A phenylalanine on one of the target's helices lies amid the surface this binder covers, with nonpolar patches and charged side chains on either side. The target is a DUF58 domain-containing protein from Bacteroidota, possibly a single domain of it, and the binder is a 65-residue minibinder with three helices and an acidic tail. All structures and outcomes here are predicted by a model, and none has been measured.

Target sequence: MMLMADISGSEFFGTDQQFKSEIITEIAATLAFSATQNNDKIGLILFSDEVELYIPPKKGKFHVLRIIRELIEFKPKSKKTDIANALKYMRNVMKKKAIVFVLSDFIADDYKDTLKIAANKHDITGIRIYDAKEENIPNLGMVQMEDEETGELILVNTGSKAVRKNYNAYYRERVDYFQESFLKSGAGSFDCRVDESYVKKLLGYFKRRG

Starting binder: SLRAELKDFIKEVDKHKDDEDEQDEIVDDFIPAFFKNNPDTFELFIIYISRYDSDRDDDDDDDDD

Modelled complex:
Amino acid sequence: MMLMADISGSEFFGTDQQFKSEIITEIAATLAFSATQNNDKIGLILFSDEVELYIPPKKGKFHVLRIIRELIEFKPKSKKTDIANALKYMRNVMKKKAIVFVLSDFIADDYKDTLKIAANKHDITGIRIYDAKEENIPNLGMVQMEDEETGELILVNTGSKAVRKNYNAYYRERVDYFQESFLKSGAGSFDCRVDESYVKKLLGYFKRRG
Amino acid sequence: SLRAELKDFIKEVDKHKDDEDEQDEIVDDFIPAFFKNNPDTFELFIIYISRYDSDRDDDDDDDDD
């Protein structure tokens, strides 16, 4: 099993709520323990716009301990996201067919073709972690937000209906891109809202797979 | 939260840097308890092995260190 975790995570609106990065870590750890109990090899890729950590697949309780330590303690260097680059890296280091989980919010583009190539060899599942506040931005007046193109903080007037509508439309386009990219690649996928039971979502997903 | 439990687990293991037997015991206690504390997590493990054991039908046993 290869776990690919997006560590660039946005902390937008998440001060006293479960962050997307927390849920990503918990899902990754749950999968790692399940695979360790089955005596499977576990690997880890932590990525942003670059691969920031690679741990090759290995067995053993001290190896899973290393995986868990990195999931908890690793400090990301970048807040940008490049899923295509992470998938290319995974293809280069994973010579044998592997079970691969990609954990991200998938607020990104330009990964469809790379995903299709990777999914032709590997059993890939994309797990889209999201916060309901991202689907429909409330009127919060002027807020600082990250610019998707530059990674810089910008001031956004969420008091404007036009601004909220444009942002919500952009977000929906990223969700549609995720859904279409995974459907056309033949890879598996599902969504998990930060306040849902990810264990139950994983159960439902595995039960649907034939 | 599981993240908070994992932090405490790592801290407990790290208290025993020079005692591998104690680290083993801590890990051997934690992982089974992780599955016992939630019936859904145990069911998840059972379905996991059912799904991926059926995909491992050869003698390719990678017990390499």
């Amino acid at each position: 099993m290869m776990l690919m975790a997006d560590i660039s995570g946005s902390e937008f609106f998440g001060t006293d709520q479960q962050f997307k990065s927390e849920i990503i870590t918990e899902i990754a750890a749950t999968l790692a323990f399940s695979a360790t109990q089955n005596n499977d090899k576990i690997g880890l890729i932590l990525f942003s716009d670059e691969v920031e950590l690679y741990i090759p697949p290995k067995k053993g309780k001290f190896h899973v301990l290393r995986i868990i330590r990195e999931l908890i303690e690793f400090k990301p260097k970048s807040k940008k996201t490049d899923i295509a680059n992470a998938l290319k890296y995974m293809r280069n280091v994973m010579k044998k067919k592997a079970i691969v989980f990609v954990l991200s919010d998938f607020i990104a583009d330009d990964y469809k073709d790379t995903l299709k190539i990777a999914a032709n060899k590997h059993d890939i599942t994309g797990i889209r972690i999201y916060d309901a506040k991202e689907e429909n931005i409330p009127n919060l007046g002027m807020v600082q937000m990250e610019d998707e193109e530059t990674g810089e903080l910008i001031l956004v007037n969420t008091g404007s209906k036009a601004v909220r509508k444009n942002y919500n439309a952009y977000y929906r386009e990223r969700v549609d891109y995720f859904q279409e990219s995974f459907l056309k690649s033949g890879a598996g996928s599902f969504d998990c809202r930060v306040d849902e039971s990810y264990v139950k979502k994983l159960l439902g997903y595995f039960k649907r797979r034939g | 939260s599981l993240r908070a439990e994992l932090k405490d687990f790592i801290k407990e293991v790290d208290k025993h840097k020079d005692d591998e037997d104690e680290q083993d015991e801590i890990v051997d206690d934690f992982i089974p308890a992780f599955f016992k504390n939630n019936p859904d997590t145990f069911e998840l493990f059972i379905i996991y092995i059912s799904r991926y054991d059926s995909d491992r039908d050869d003698d390719d046993d990678d017990d390499d260190d």

That phenylalanine is the target's Phe33, which meets the binder's first and second helices. The third helix lies against the target's Asn38, Leu203 and Phe206. In each round a script makes replacements in the running best; the replaced residues are always the binder's, and the partners they touch are the target's.

Round 1 combines Lys7→Asn, Tyr48→Phe and Asp63→Val. Lys7 touches Ile72, and Asp63 is free in the tail. Tyr48 sits among Met1, Ser34, Ala35 and Asn38 and hydrogen-bonds to the target's Asp40. Predicted affinity is essentially unchanged, so the starting design stays. Asn7 only grazes Ile72, while Phe48 gives up the hydrogen bond, keeps the other neighbours and adds Phe206. The ring probably matters more than its hydroxyl.

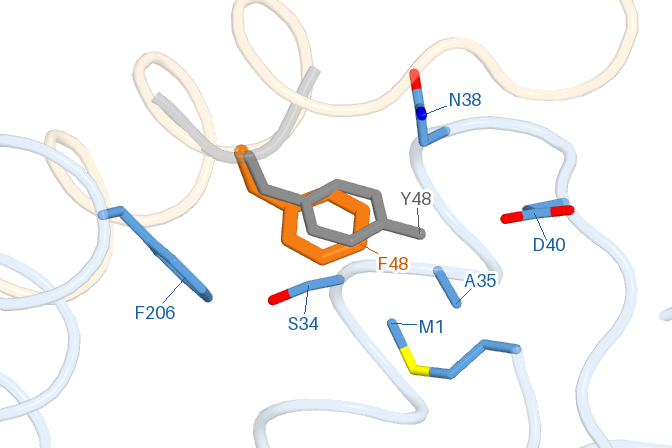
Tyr48→Phe among the target's Met1, Ser34, Ala35, Asn38, Asp40 and Phe206, with the old side chain gray, the new one orange and target residues blue. Here and below, any dashes link polar atoms that lie close in one sampled model; the discussion ignores those that don't recur across predictions.

Round 2 tries Phe34→Met in the second helix, where the ring rests against Thr30 and Phe33. By the model, this variant is less likely to bind, and it is dropped. Methionine reaches Phe33 but not Thr30, and the binder's Phe35 loses Ser34. A flexible chain apparently covers this patch less well than a broad ring.

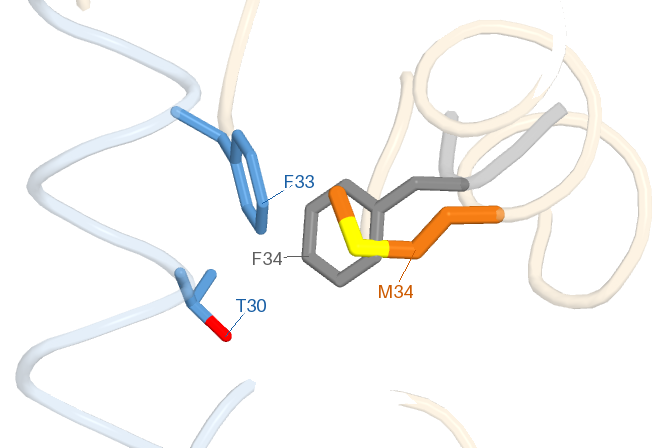
Phe34→Met beside the target's Thr30 and Phe33.

In round 3, Asp59→Leu alters a third-helix residue with no lasting partner. The prediction hardly moves, and Asp59 stays. Leucine does reach Lys97 and Ile99, so an added contact need not bring a gain.

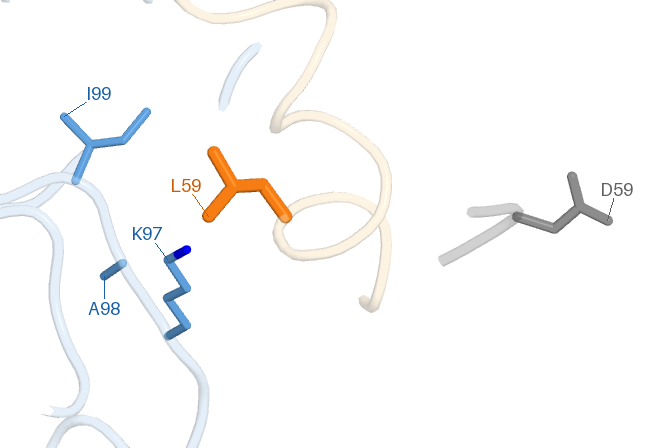
Asp59→Leu near the target's Lys97, Ala98 and Ile99, with the old binder laid onto the new pose.

Round 4 makes Ile10→Leu in the first helix, where isoleucine touches Leu65, Ile68 and Arg69. Predicted affinity holds level, and the replacement is not kept. Leucine meets Arg69 and Ile72 instead, seemingly trading one nonpolar patch for an equivalent one.

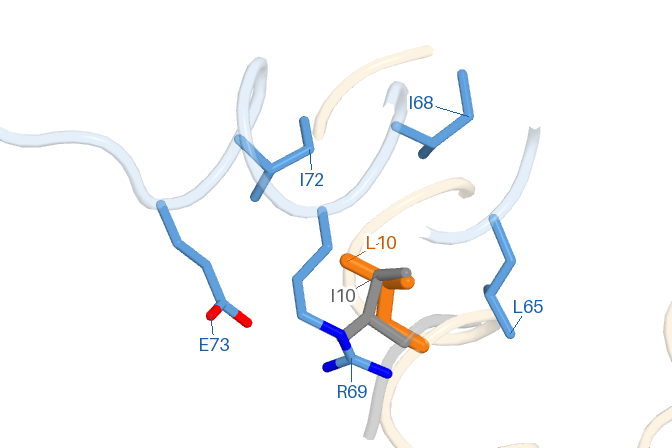
Ile10→Leu with the target's Leu65, Ile68, Arg69, Ile72 and Glu73.

Round 5 brings Phe9→Tyr, Ile47→Ser and Tyr48→Leu. Phe9 lies against Leu65, Ile47 against Phe206 and Lys207, and Tyr48 in its niche by Ser34 and Asn38. The model finds this design far less likely to bind, and it is discarded. It cannot be placed reliably on the target, so there are no new contacts to read. Losing nonpolar bulk at 47 and the ring at 48 is a plausible cause, but the three effects cannot be separated.

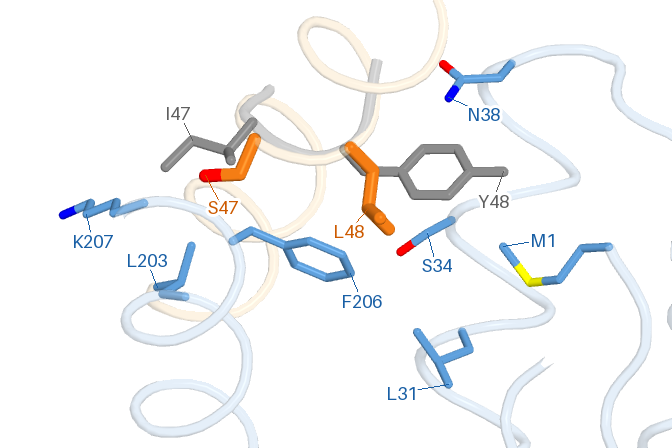
Tyr48→Leu and Ile47→Ser with the target's Met1, Ser34, Asn38, Leu203, Phe206 and Lys207.

Round 6 joins Leu2→Lys, Ile49→His and Asp62→Trp. Leu2 touches Glu26 and forms a backbone hydrogen bond with it, Ile49 touches Asn38, and Asp62 has no regular partner. Predicted affinity is lower, and all three are set aside. Lys2 stays against Glu26 without the hydrogen bond, His49 hydrogen-bonds to Asn38, and Trp62 finds Lys96, while the binder's Phe45 loses Ser34. The lost contacts may outweigh the new ones, though no single replacement can be blamed.

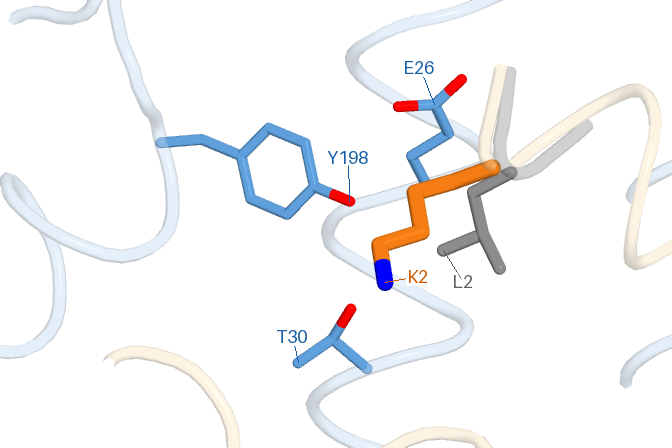
Leu2→Lys near the target's Glu26, Thr30 and Tyr198.

Asp61→Tyr, in round 7, changes a tail residue that keeps no hold on the target. The design is about as likely to bind as before, by the model, and Asp61 remains. Tyrosine finds no stable partner either, presumably because the tail is mobile.

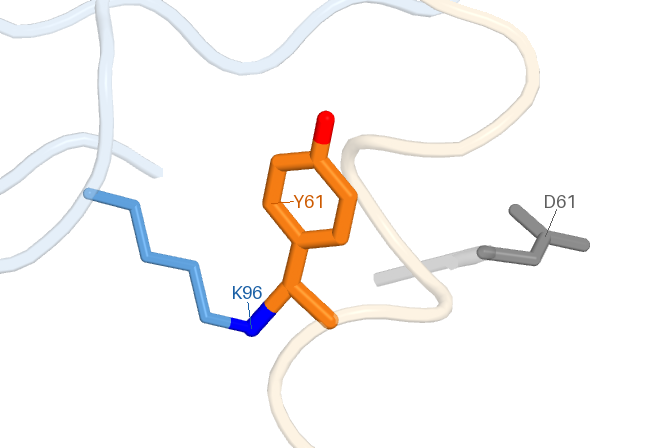
Asp61→Tyr near the target's Lys96, with the old binder laid onto the new pose.

Round 8 tests Phe30→Ile, Glu43→Gln and Asp63→Asn. Phe30 touches Phe33, Glu43 lies against Leu203 and forms a salt bridge with Lys207, and Asp63 is unengaged. The result is lower predicted affinity, so the starting design stands. Ile30 and Gln43 keep their nonpolar partners, but the salt bridge goes, and the binder's Phe35 slips off Phe33 and Ser34. Either the missing charge or the loosened aromatic cluster could be responsible.

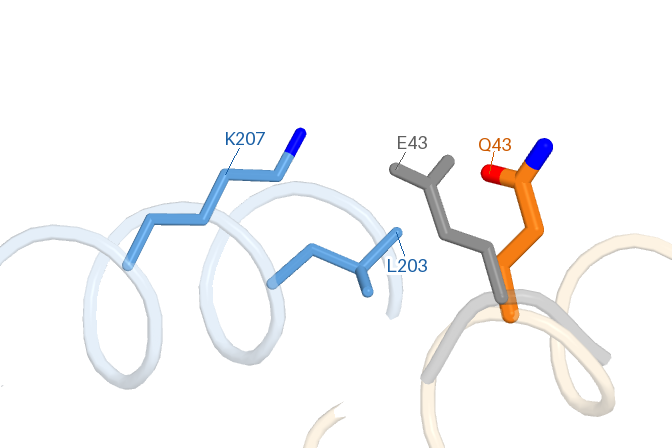
Glu43→Gln beside the target's Leu203 and Lys207.

Round 9 makes Ile49→Lys alone, at the third-helix position touching Asn38. This design is more likely to bind, by the model, and becomes the running best. Lysine keeps the contact and adds a hydrogen bond to Asn38, probably suiting that amide better than a pure hydrocarbon does. Histidine also made such a bond in round 6, where its companions may have masked any benefit, or where lysine's length and charge may have been missed.

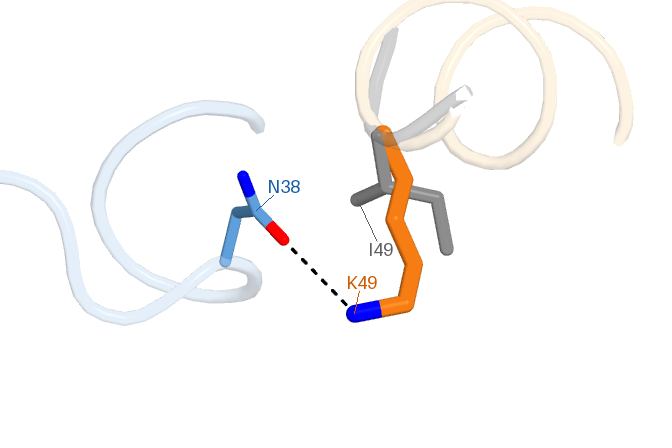
Ile49→Lys beside the target's Asn38.

Round 10 adds Arg3→Tyr, Ile10→Leu and Thr41→Ala. In the running best, Arg3 touches Glu22 and Glu26, with a backbone hydrogen bond to the latter; Ile10 touches Arg69, and Thr41 brushes Val199. Predicted affinity is higher, and all three are carried forward alongside Lys49. Tyr3 keeps those contacts and spreads onto Thr25 and Ile72, Leu10 adds Ile72 and Glu73, and Ala41 stays marginal. The binder's second helix also gains contacts with Phe62 and Leu65. Since Leu10 alone made no difference earlier, the ring's broader coverage is an attractive explanation, but it is not isolated.

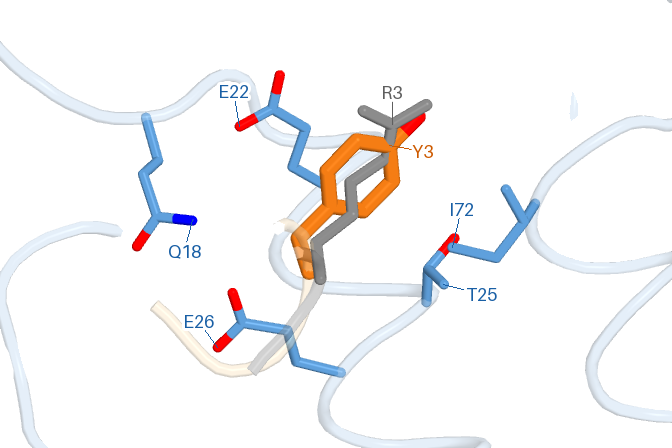
Arg3→Tyr with the target's Gln18, Glu22, Thr25, Glu26 and Ile72.

In round 11, Asp40→Glu lengthens a binder side chain that touches Val199. The model sees no real difference, and aspartate stays. Glutamate meets Lys200 instead, without a salt bridge, which suggests that either acid serves.

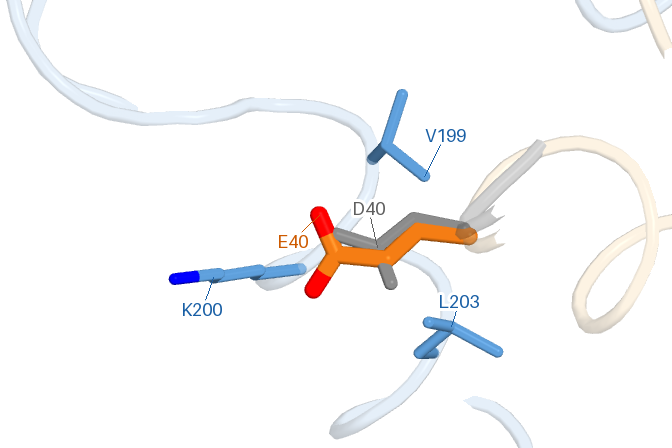
The binder's Asp40→Glu near the target's Val199, Lys200 and Leu203.

Round 12 groups Tyr3→Phe, Asp14→Asn and Gln23→Val. Tyr3 covers Glu22, Thr25, Glu26 and Ile72; Asp14 pairs with Arg69 but sits near the like charge of Glu73; Gln23 touches Phe62. Predicted affinity stays about where it was, and none is adopted. Phe3 preserves the tyrosine's contacts, so the hydroxyl looks dispensable, and Val23 still meets Phe62. Asn14 removes an attraction and a repulsion together, which may cancel.

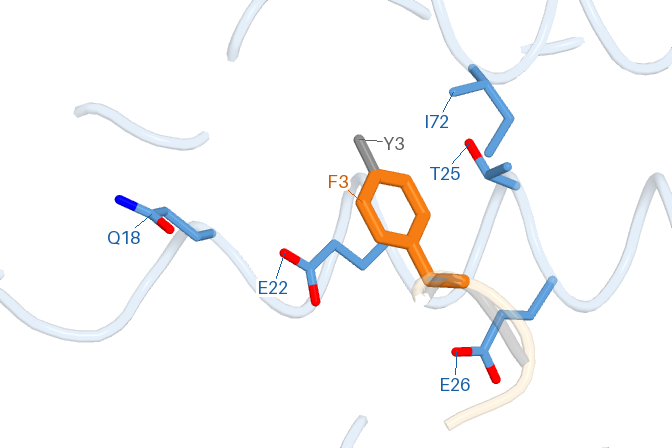
Tyr3→Phe with the target's Gln18, Glu22, Thr25, Glu26 and Ile72.

Round 13 tries Ile47→Leu against Phe206 and Lys207. The design is neither more nor less likely to bind, by the model, so isoleucine remains. Leucine keeps both partners, suggesting that the branching of this nonpolar side chain matters little.

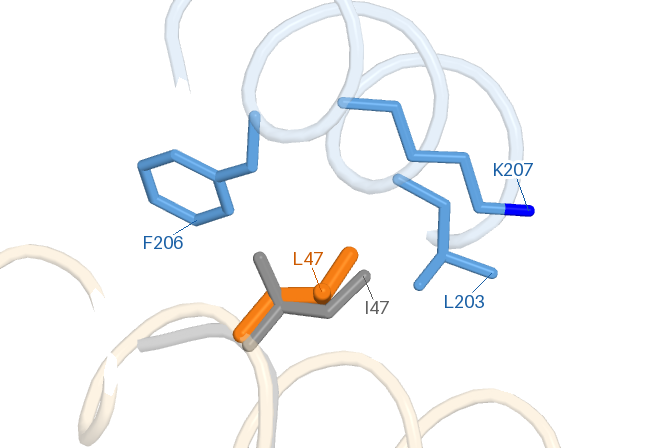
Ile47→Leu beside the target's Leu203, Phe206 and Lys207.

Arg51→Tyr, in round 14, replaces a residue that hydrogen-bonds to the backbone of Phe206. Predicted affinity is much the same, and arginine stays. Tyrosine retains that bond, adds one to the backbone of Gly210, and lies against Phe206, Arg209 and Gly210, while the binder's Gln23 loses Phe62. The contacts do not explain why this richer fit brings no gain.

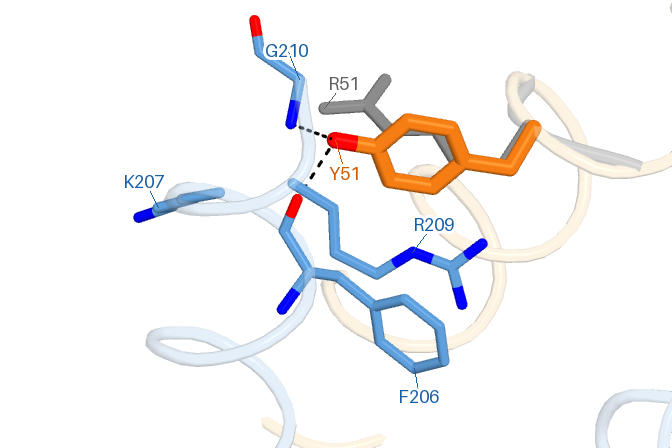
Arg51→Tyr with the target's Phe206, Lys207, Arg209 and Gly210.

Round 15 combines Lys7→Arg, Asp40→Glu and Tyr52→Arg. The old residues touch Ile72, Val199, and Ile99 with Phe206, respectively. No clear change in predicted affinity follows, and the running best stands. Arg7 keeps Ile72, and Glu40 again shifts to Lys200. Arg52 keeps Ile99 but exchanges Phe206 for a salt bridge with the target's Asp40, perhaps an even trade.

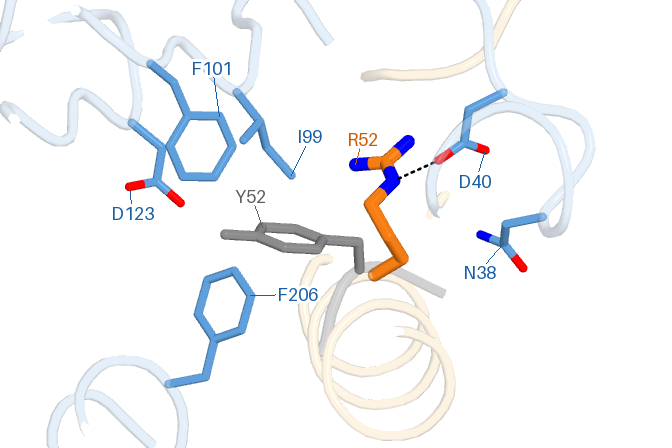
Tyr52→Arg with the target's Asn38, Asp40, Ile99 and Phe206.

Round 16 returns to the unattached tail with Asp61→Ser. The model rates the two designs about equally, and aspartate is retained. Serine, like tyrosine before it, has no lasting partner, so this position probably contributes little.

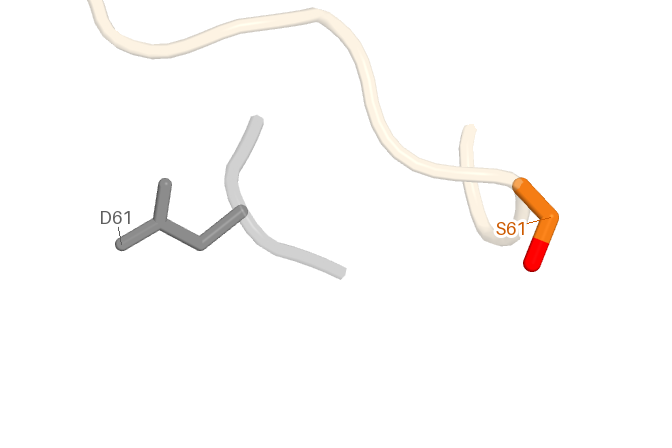
Asp61→Ser, with the old binder laid onto the new pose and no target residue near enough to draw.

Round 17 makes Leu2→Phe, Phe35→Ile and Glu43→Tyr. Leu2 touches Glu26, Phe35 lies against Phe33 and Gln37, and Glu43 holds Leu203 and Lys207. By the model the variant is less likely to bind, and it is rejected. Phe2 adds Phe33, but Ile35 falls out of contact, and Tyr43 loses the salt bridge and only skims Leu203. As in round 8, the aromatic cluster and the charge pair suffer together, so either may explain the drop.

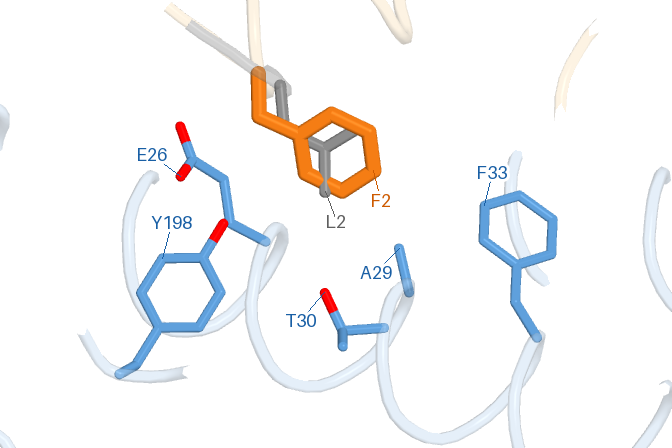
Leu2→Phe near the target's Glu26, Ala29, Thr30, Phe33 and Tyr198.

The best design overall comes from round 10 and carries Arg3→Tyr, Ile10→Leu, Thr41→Ala and Ile49→Lys. Its interface is modelled with confidence, and its predicted affinity is far higher than the starting design's.

Final binder: SLYAELKDFLKEVDKHKDDEDEQDEIVDDFIPAFFKNNPDAFELFIIYKSRYDSDRDDDDDDDDD

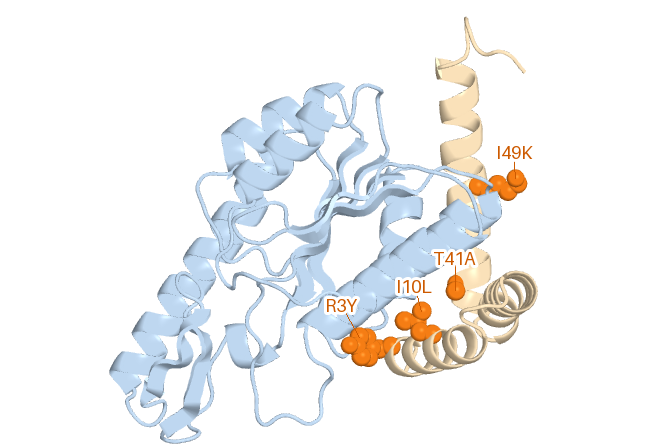
The final complex, with the target pale blue, the binder pale orange and side chains that differ from the start as orange spheres.

For this target, the predictions favor aromatic rings at binder positions 30, 34 and 35 around the target's Phe33, with the clearest evidence at 34. On the first helix, they favor a ring at 3 across the target's Thr25, Glu26 and Ile72, and nonpolar side chains at 6, 9 and 10 along the target helix bearing Leu65 and Ile72.

On the third helix, they favor nonpolar residues at 44 and 47 against the target's Phe206, a ring at 48, and lysine at 49 to hydrogen-bond with the target's Asn38. Glutamate at 43, paired with the target's Lys207, looks worth keeping, although it was never changed alone. The predictions argue against trading these rings for aliphatic side chains or putting a small polar residue at 47, and they show no reward for extra contacts at 51 or 59 or for changes in the tail.